# Nanobody variants against a bacterial DUF86 domain-containing protein

The target was a bacterial DUF86 domain-containing protein, possibly represented by a single domain. Its binding site was largely helical, with hydrophobic side chains set among charged and polar ones.

Target sequence: MSERGDASVIDRKILDAASKLGDPYKVLNDTLKSYLIKRIVELTQIIRRFEKKYGVNFKEFEGRNLLDQLGHTWEVEEDYYEWDRAVTELERLEEILMELV

Starting nanobody (VHH) sequence: EVKLVESGGGLVQPGGSLRLSCAASGFSVRGFLMAWYRQTPGKQRDLVADINTEGRTNYGDSVKGRFTISRDNTKNTVYLQMNSLKPEDTAVYYCTAYLELRLTGQKYPLSWGQGTQVTVSS

A model of the two together, with the target as the first chain:
Amino acid sequence: MSERGDASVIDRKILDAASKLGDPYKVLNDTLKSYLIKRIVELTQIIRRFEKKYGVNFKEFEGRNLLDQLGHTWEVEEDYYEWDRAVTELERLEEILMELV
Amino acid sequence: EVKLVESGGGLVQPGGSLRLSCAASGFSVRGFLMAWYRQTPGKQRDLVADINTEGRTNYGDSVKGRFTISRDNTKNTVYLQMNSLKPEDTAVYYCTAYLELRLTGQKYPLSWGQGTQVTVSS
Repeated sequence: MSERGDASVIDRKILDAASKLGDPYKVLNDTLKSYLIKRIVELTQIIRRFEKKYGVNFKEFEGRNLLDQLGHTWEVEEDYYEWDRAVTELERLEEILMELV
Repeated sequence: EVKLVESGGGLVQPGGSLRLSCAASGFSVRGFLMAWYRQTPGKQRDLVADINTEGRTNYGDSVKGRFTISRDNTKNTVYLQMNSLKPEDTAVYYCTAYLELRLTGQKYPLSWGQGTQVTVSS
């Protein structure tokens, strides 16, 4: 998989498969958008659960240093890291989606 | 997979009623702005009704007082009750859901279904 010839063979197989479903570039673009939307919906639901649990958005949680105010419990620390990952990933996926439109 | 399936269209006489259904899968209708649009041949899609995550509704001027949008979260379905139908209501009716992008605030439509035909003829 490290040579250009190998990458060209993989690209052809993907395009050939997509061609069986319709215009291959449209099929691949629509598939990528569907994947991105699915992930964004999942992450949005995670973020909304934390927003409901803590009553603030993530920027407010960090800016008000609520991790310290809530006592640095294992639960709050685990929530903080999961919430941070979800926000970071959501922003990355939305950027990719906007590049496709 | 995010999917929306419209149903309930048909042929009806002027003054009649129909109830359209929009069944969603891959997401909860509760968490998104849901809308009905309609399209006649050769024209752009027109907003008929929408319902936001808080349950607030909005209607196109030509359907106010005649159509009602509602949501059933337990069936993951959105409805459009259409009363006092007129020939000008003849169209293909589409359901959609909007994702509000957190980076920009733009509303991005998740999907469009095949639509359901409503025909109002004397």

All structures and binding effects described here were computed, and none is an experimental observation. Residues are numbered sequentially along each chain, without an antibody numbering scheme.

The starting binder engaged mainly through its CDR3 loop, using Leu99, Leu101, Arg102, Leu103, Tyr108 and Leu110. In CDR1, Phe32 rested on target Val41, and the Gly31 backbone hydrogen-bonded to target Arg48. Each trial edited the best design so far, the incumbent, and was compared with it.

1. Arg102→Asn/Leu103→Arg, in CDR3, ranked lower than the starting design. Arg102 had formed a salt bridge with target Glu51 and touched Leu90, while Leu103 had lain against target Glu91, Glu94 and Glu95. The variant could not be placed reliably, so its contacts were unknown, and neither edit could be blamed alone.

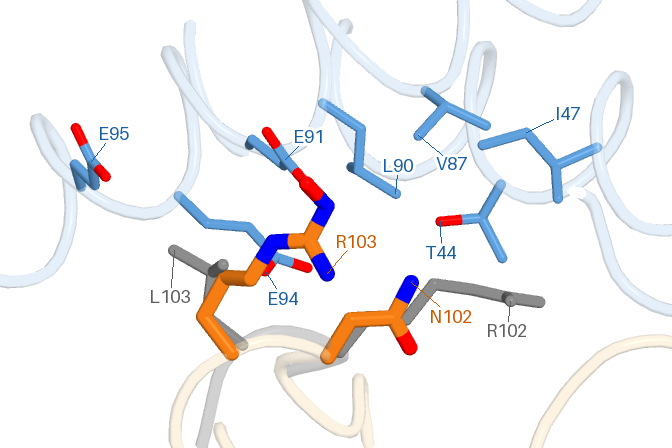
Arg102→Asn/Leu103→Arg is shown near target Leu90, Glu91 and Glu94, with old side chains gray, new ones orange and target residues blue. Throughout, dashed lines are the polar contacts of just the one model drawn; a bond that most other predictions lack is treated as absent in the text.

2. Arg102→Trp/Leu103→Arg was predicted to diminish binding, and no dependable pose emerged. Arginine at 103 might seem suited to the neighbouring target glutamates, but neither pairing showed a benefit. Both also removed Arg102, leaving the cause unresolved.

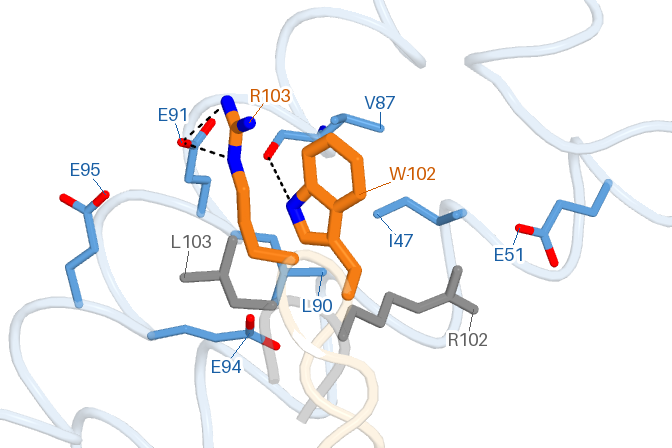
Arg102→Trp/Leu103→Arg appears beside target Glu51, Glu91, Glu94 and Glu95.

3. Arg102→Phe ranked about level with the incumbent and was not kept. The ring gave up the salt bridge to target Glu51 but packed against Val87, Leu90 and Glu91, and the backbone hydrogen bond to Glu94 persisted. Binder Val2 also reached target Val41. New packing, with relief from the like charge of target Arg48, may have offset the lost ion pair.

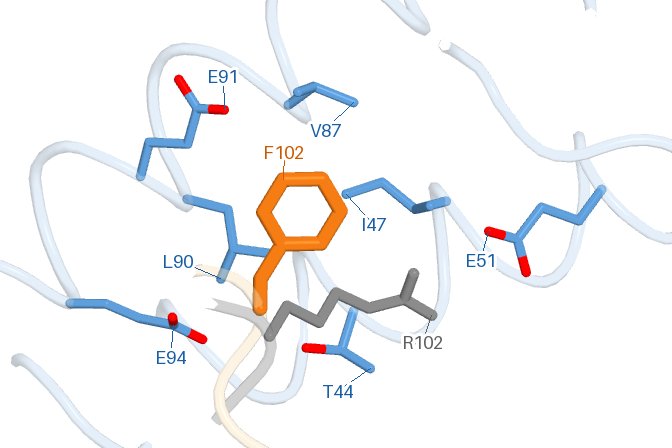
Arg102→Phe is shown with target Glu51, Val87, Leu90 and Glu91.

4. Thr104→Asn, in CDR3, left predicted affinity essentially unchanged, and the incumbent stayed. Threonine had made no stable target contact, and asparagine only grazed target Met98. A new hydrogen bond from the binder's Ser28 backbone to target Gln45 brought no evident advantage.

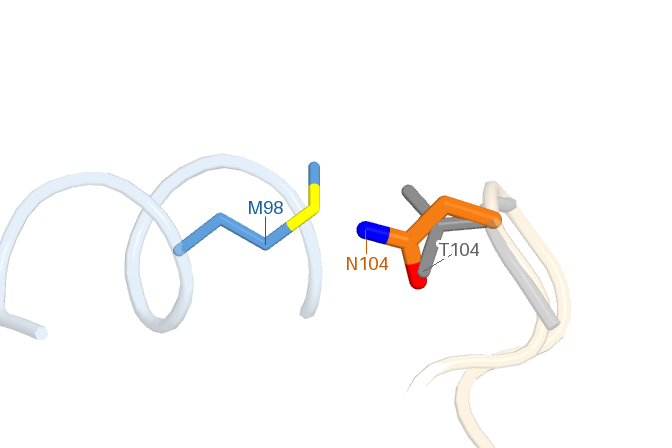
Thr104→Asn appears next to target Met98.

5. Thr104→Phe was predicted to boost binding and gave a new incumbent. Where threonine had lacked a steady partner, the ring lay against target Glu94, Glu95 and Met98. A larger nonpolar group probably helped by covering the methionine and the aliphatic portions of the glutamates.

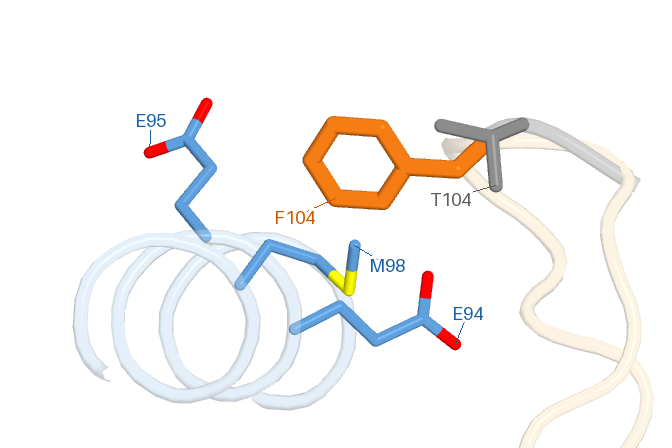
Thr104→Phe is shown with target Glu94, Glu95 and Met98.

6. Leu101→Ile, in CDR3, came out far behind in the prediction. Leucine had packed against target Glu94 and Met98, whereas the isoleucine variant had no trustworthy pose. Since these residues are hydrophobic isomers, shape was the likely cause: branching nearer the backbone may have spoiled the fit.

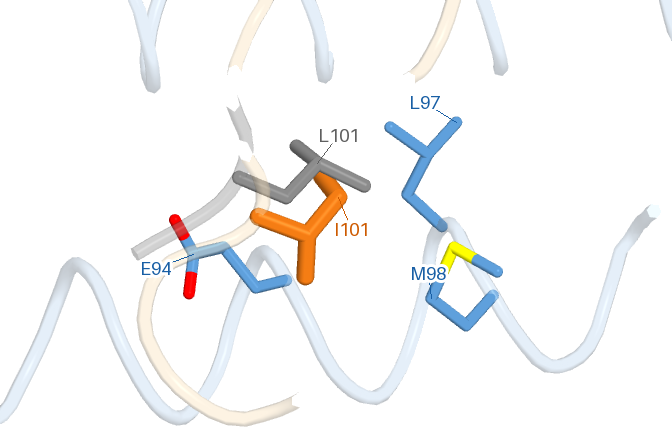
Leu101→Ile appears beside target Glu94, Leu97 and Met98.

7. Gly31→Asn, in CDR1, made no appreciable difference to the ranking and was set aside. The backbone hydrogen bond to target Arg48 remained, and the added side chain leaned on Gln45 and Arg48. That extra contact was evidently not enough to improve this design.

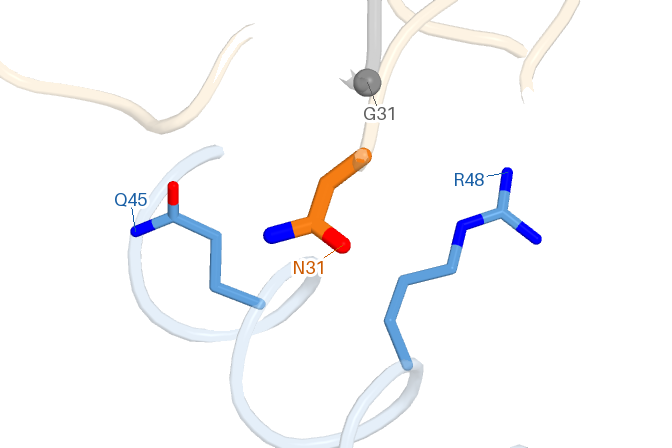
Gly31→Asn is shown with target Gln45 and Arg48.

8. With Arg102→Ile, predicted affinity was lower. Isoleucine could not reproduce the salt bridge to target Glu51, and the pose was too uncertain to show whether the contacts with Leu90 and Glu94 survived. The incumbent kept its arginine.

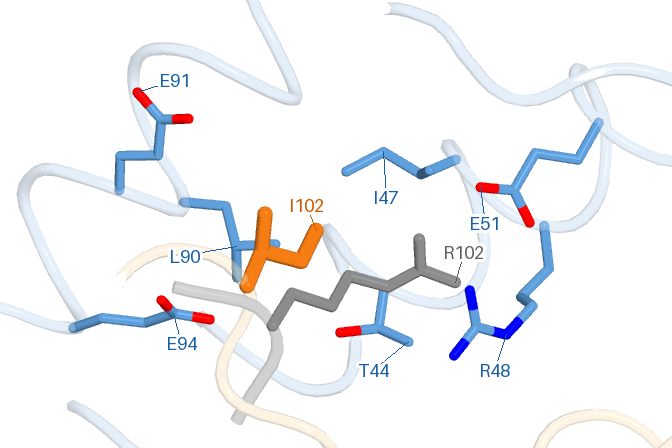
Arg102→Ile appears among target Thr44, Glu51, Leu90 and Glu94.

9. Arg102→His ranked below the incumbent, without a reliable structure. Shorter than arginine, mostly uncharged and more polar than phenylalanine, histidine may have supplied neither the ion pair with target Glu51 nor compensating packing around Leu90.

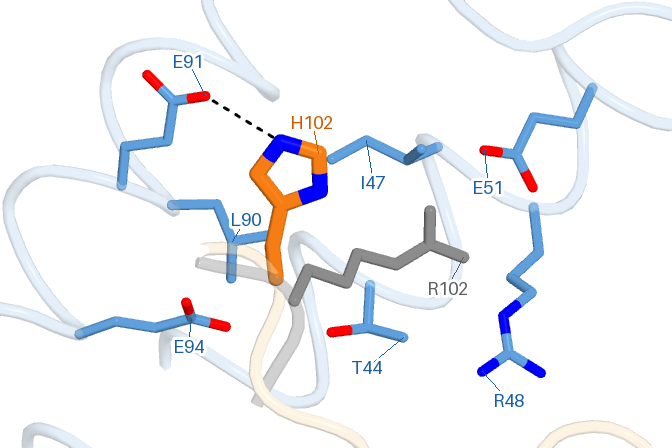
Arg102→His is shown near target Arg48, Glu51 and Leu90.

10. Phe104→Ser was predicted to diminish binding, so phenylalanine remained. No clear pose was obtained, but the small polar serine presumably could not replace the ring's packing on target Glu94, Glu95 and Met98. This agreed with the results for threonine and asparagine there.

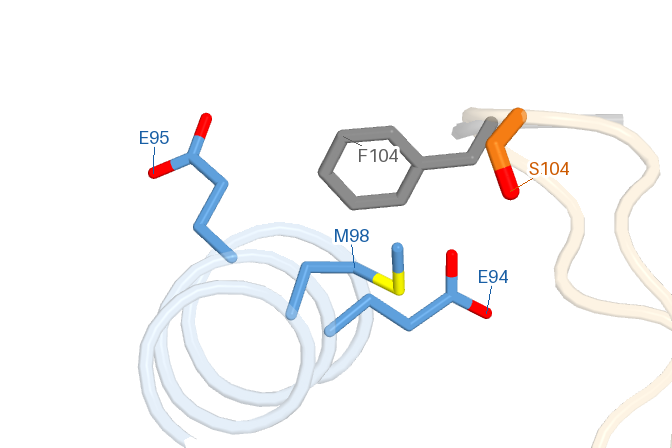
Phe104→Ser appears beside target Glu94, Glu95 and Met98.

11. Arg102→Thr ranked far lower. Threonine lacks both the charge that had paired with target Glu51 and the long chain that had reached Leu90. With no credible pose, the contacts could not explain why the penalty exceeded that of isoleucine or histidine.

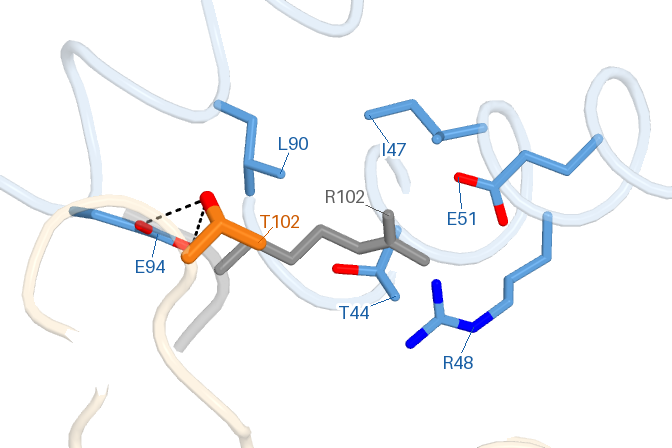
Arg102→Thr is shown with target Glu51, Leu90 and Glu94.

12. Arg102→Pro/Leu110→Tyr, both in CDR3, came out behind in the prediction. Proline restricts the backbone and lacks an amide hydrogen, which may have cost the bond to target Glu94. Tyrosine added bulk where leucine had touched target Val41. The pose was unresolved, and the two effects could not be separated.

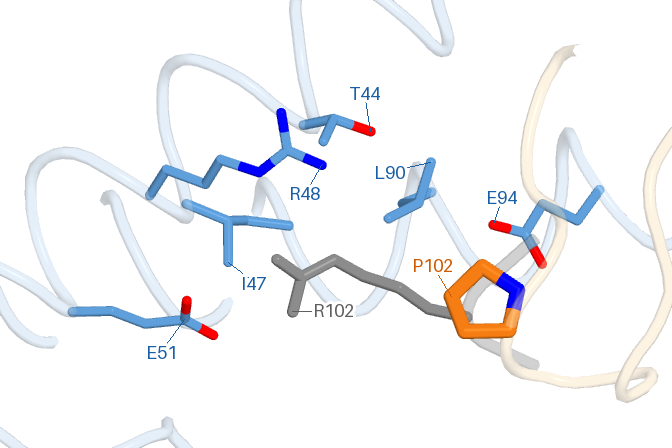
Arg102→Pro appears near target Glu51, Leu90 and Glu94.

13. Gly31→Asn/Arg102→Ile ranked far higher and became the incumbent. In a shifted pose, Asn31 traded the backbone bond to target Arg48 for a hydrogen bond to Gln45 and packing on Val41. Ile102 lost the salt bridge but sat against target Thr44 and Leu90, retaining the backbone bond to Glu94. Binder Glu54, in CDR2, now formed a salt bridge with target Arg48. Binder Phe32 and Leu99 gained contact with target Ile37, while Leu103, Tyr108 and Leu110 parted from target Glu95, Ile37 and Val41, respectively. On the same incumbent, Asn31 alone had been neutral and Ile102 alone unfavorable, so the gain required both, perhaps because only the pair stabilized the new pose.

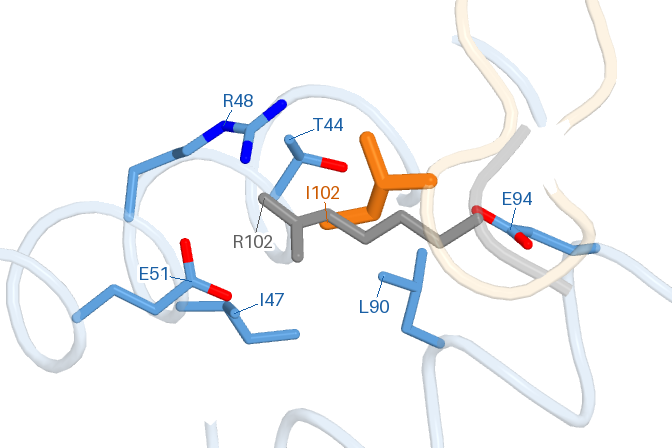
Arg102→Ile is shown with target Thr44, Arg48, Leu90 and Glu94.

14. For Leu99→Arg/Phe104→Tyr, both in CDR3, predicted affinity was much lower. Arg99 exchanged leucine's packing on target Ile37 and Ile40 for a hydrogen bond to Thr44 and a salt bridge with Glu94. Tyr104 retained only the contact with target Met98. The pose moved, separating binder Asn31, Phe32 and Leu101 from target Val41, Ile37 and Ile40, respectively, and bringing binder Arg30 near the like-charged target Lys52. The new polar bonds apparently did not repay the lost hydrophobic packing, although neither edit was tested alone.

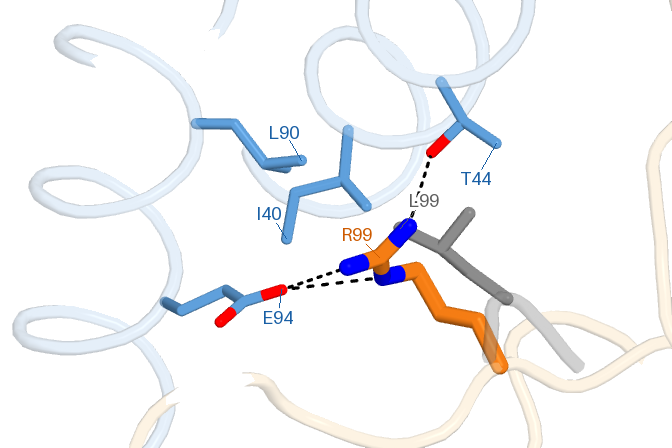
Leu99→Arg appears near target Ile40, Thr44 and Glu94, with the old binder superimposed on the new pose.

15. Ile102→Pro/Phe104→Thr was predicted to diminish binding sharply. Proline still touched target Thr44 and Leu90 but lost the backbone bond to Glu94. Thr104 kept its own backbone bond to that glutamate but none of the ring's packing. Binder Glu54 also lost its salt bridge with target Arg48, though Tyr108 regained target Ile37. Any of these losses could have contributed.

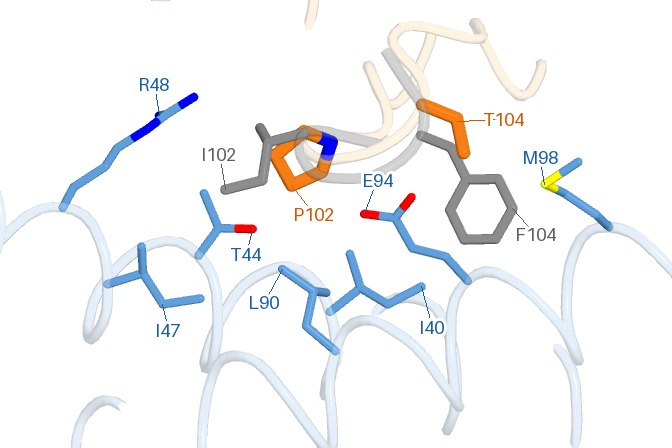
Ile102→Pro/Phe104→Thr is shown with target Thr44, Leu90, Glu94 and Met98.

16. Phe104→Leu came out ahead in the prediction and was carried forward. Leucine preserved the backbone bond and packing with target Glu94 but no longer touched Glu95 or Met98. The contacts therefore did not explain the gain, though a smaller hydrophobic group may have fitted the shifted pose more easily.

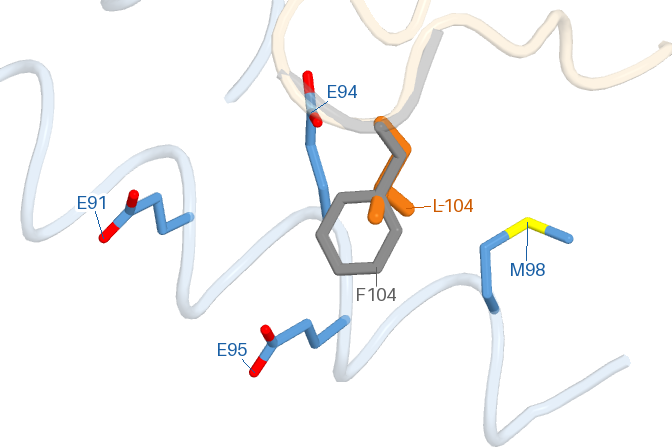
Phe104→Leu appears beside target Glu94, Glu95 and Met98.

17. Ser28→Thr, in CDR1, ranked about the same and was not retained. Neither residue made a persistent target contact, so the added methyl group probably had little to act on.

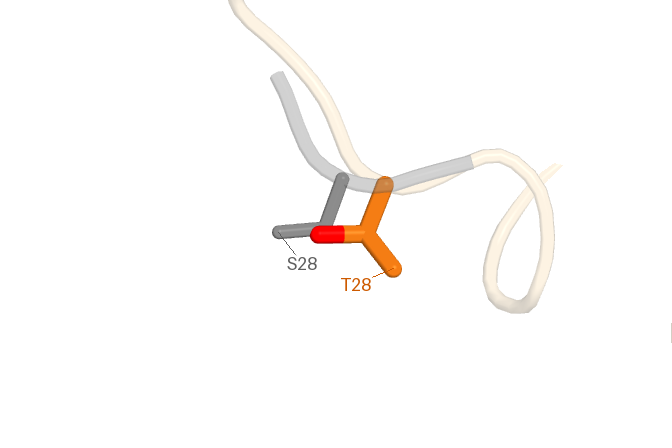
Ser28→Thr is shown with no target residue close enough to be drawn.

18. Asn31→Arg/Tyr108→Leu, in CDR1 and CDR3, ranked lower. Arg31 stayed against target Val41 but lost the hydrogen bond to Gln45, while Leu108 touched target Leu97 and Val101 as tyrosine had. The missing bond was a plausible cause, but a cost from the smaller side chain at 108 could not be excluded.

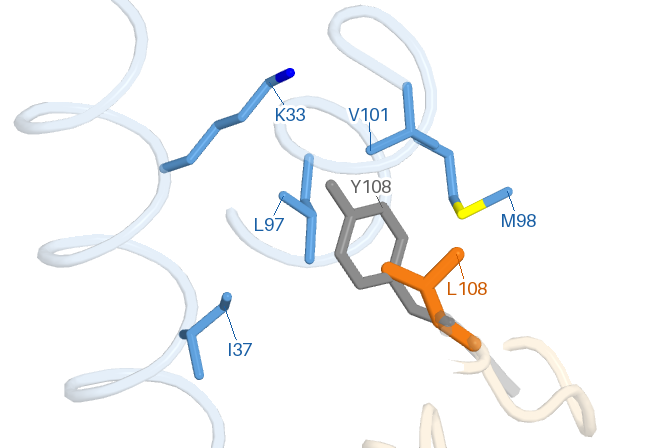
Tyr108→Leu appears near target Ile37, Leu97 and Val101.

The best design came from trial 16 and carried Gly31→Asn/Arg102→Ile/Thr104→Leu. It ranked far higher than the start, with moderate confidence in its predicted interface.

Final sequence: EVKLVESGGGLVQPGGSLRLSCAASGFSVRNFLMAWYRQTPGKQRDLVADINTEGRTNYGDSVKGRFTISRDNTKNTVYLQMNSLKPEDTAVYYCTAYLELILLGQKYPLSWGQGTQVTVSS

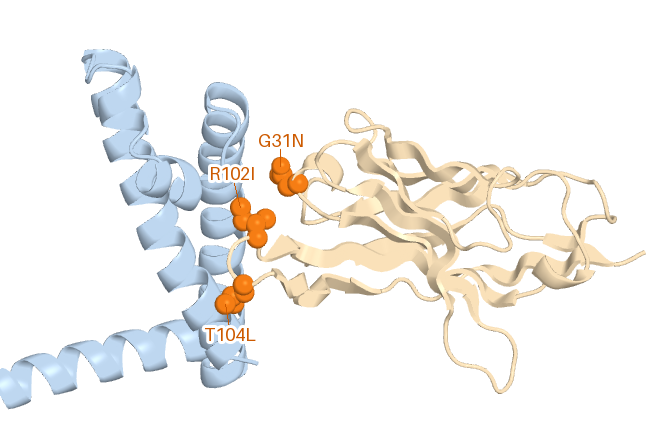
The final complex is shown with the target pale blue, the binder pale orange and side chains that differ from the start as orange spheres.

Against this target, the predictions favored a largely hydrophobic CDR3. Binder Leu99 and Leu101 covered target Ile37, Ile40 and Met98, Ile102 and Leu103 covered target Thr44, Val87 and Leu90, and Tyr108 met target Leu97 and Val101. Binder Phe32 and Leu110 added packing on target Ile37. Position 104 preferred a sizeable nonpolar side chain, with leucine ahead of phenylalanine in the shifted pose. Polar anchors completed the interface: backbone bonds from binder residues 102–104 to target Glu94, Asn31 bonded to target Gln45, and Glu54 paired with target Arg48. Asn31 and Ile102 were favored only together.

The predictions disfavored isoleucine at 101, small polar residues at 104, and histidine or threonine at 102. Proline at 102 and arginine at 31, 99 or 103 also warrant caution, although each was tested only alongside another edit.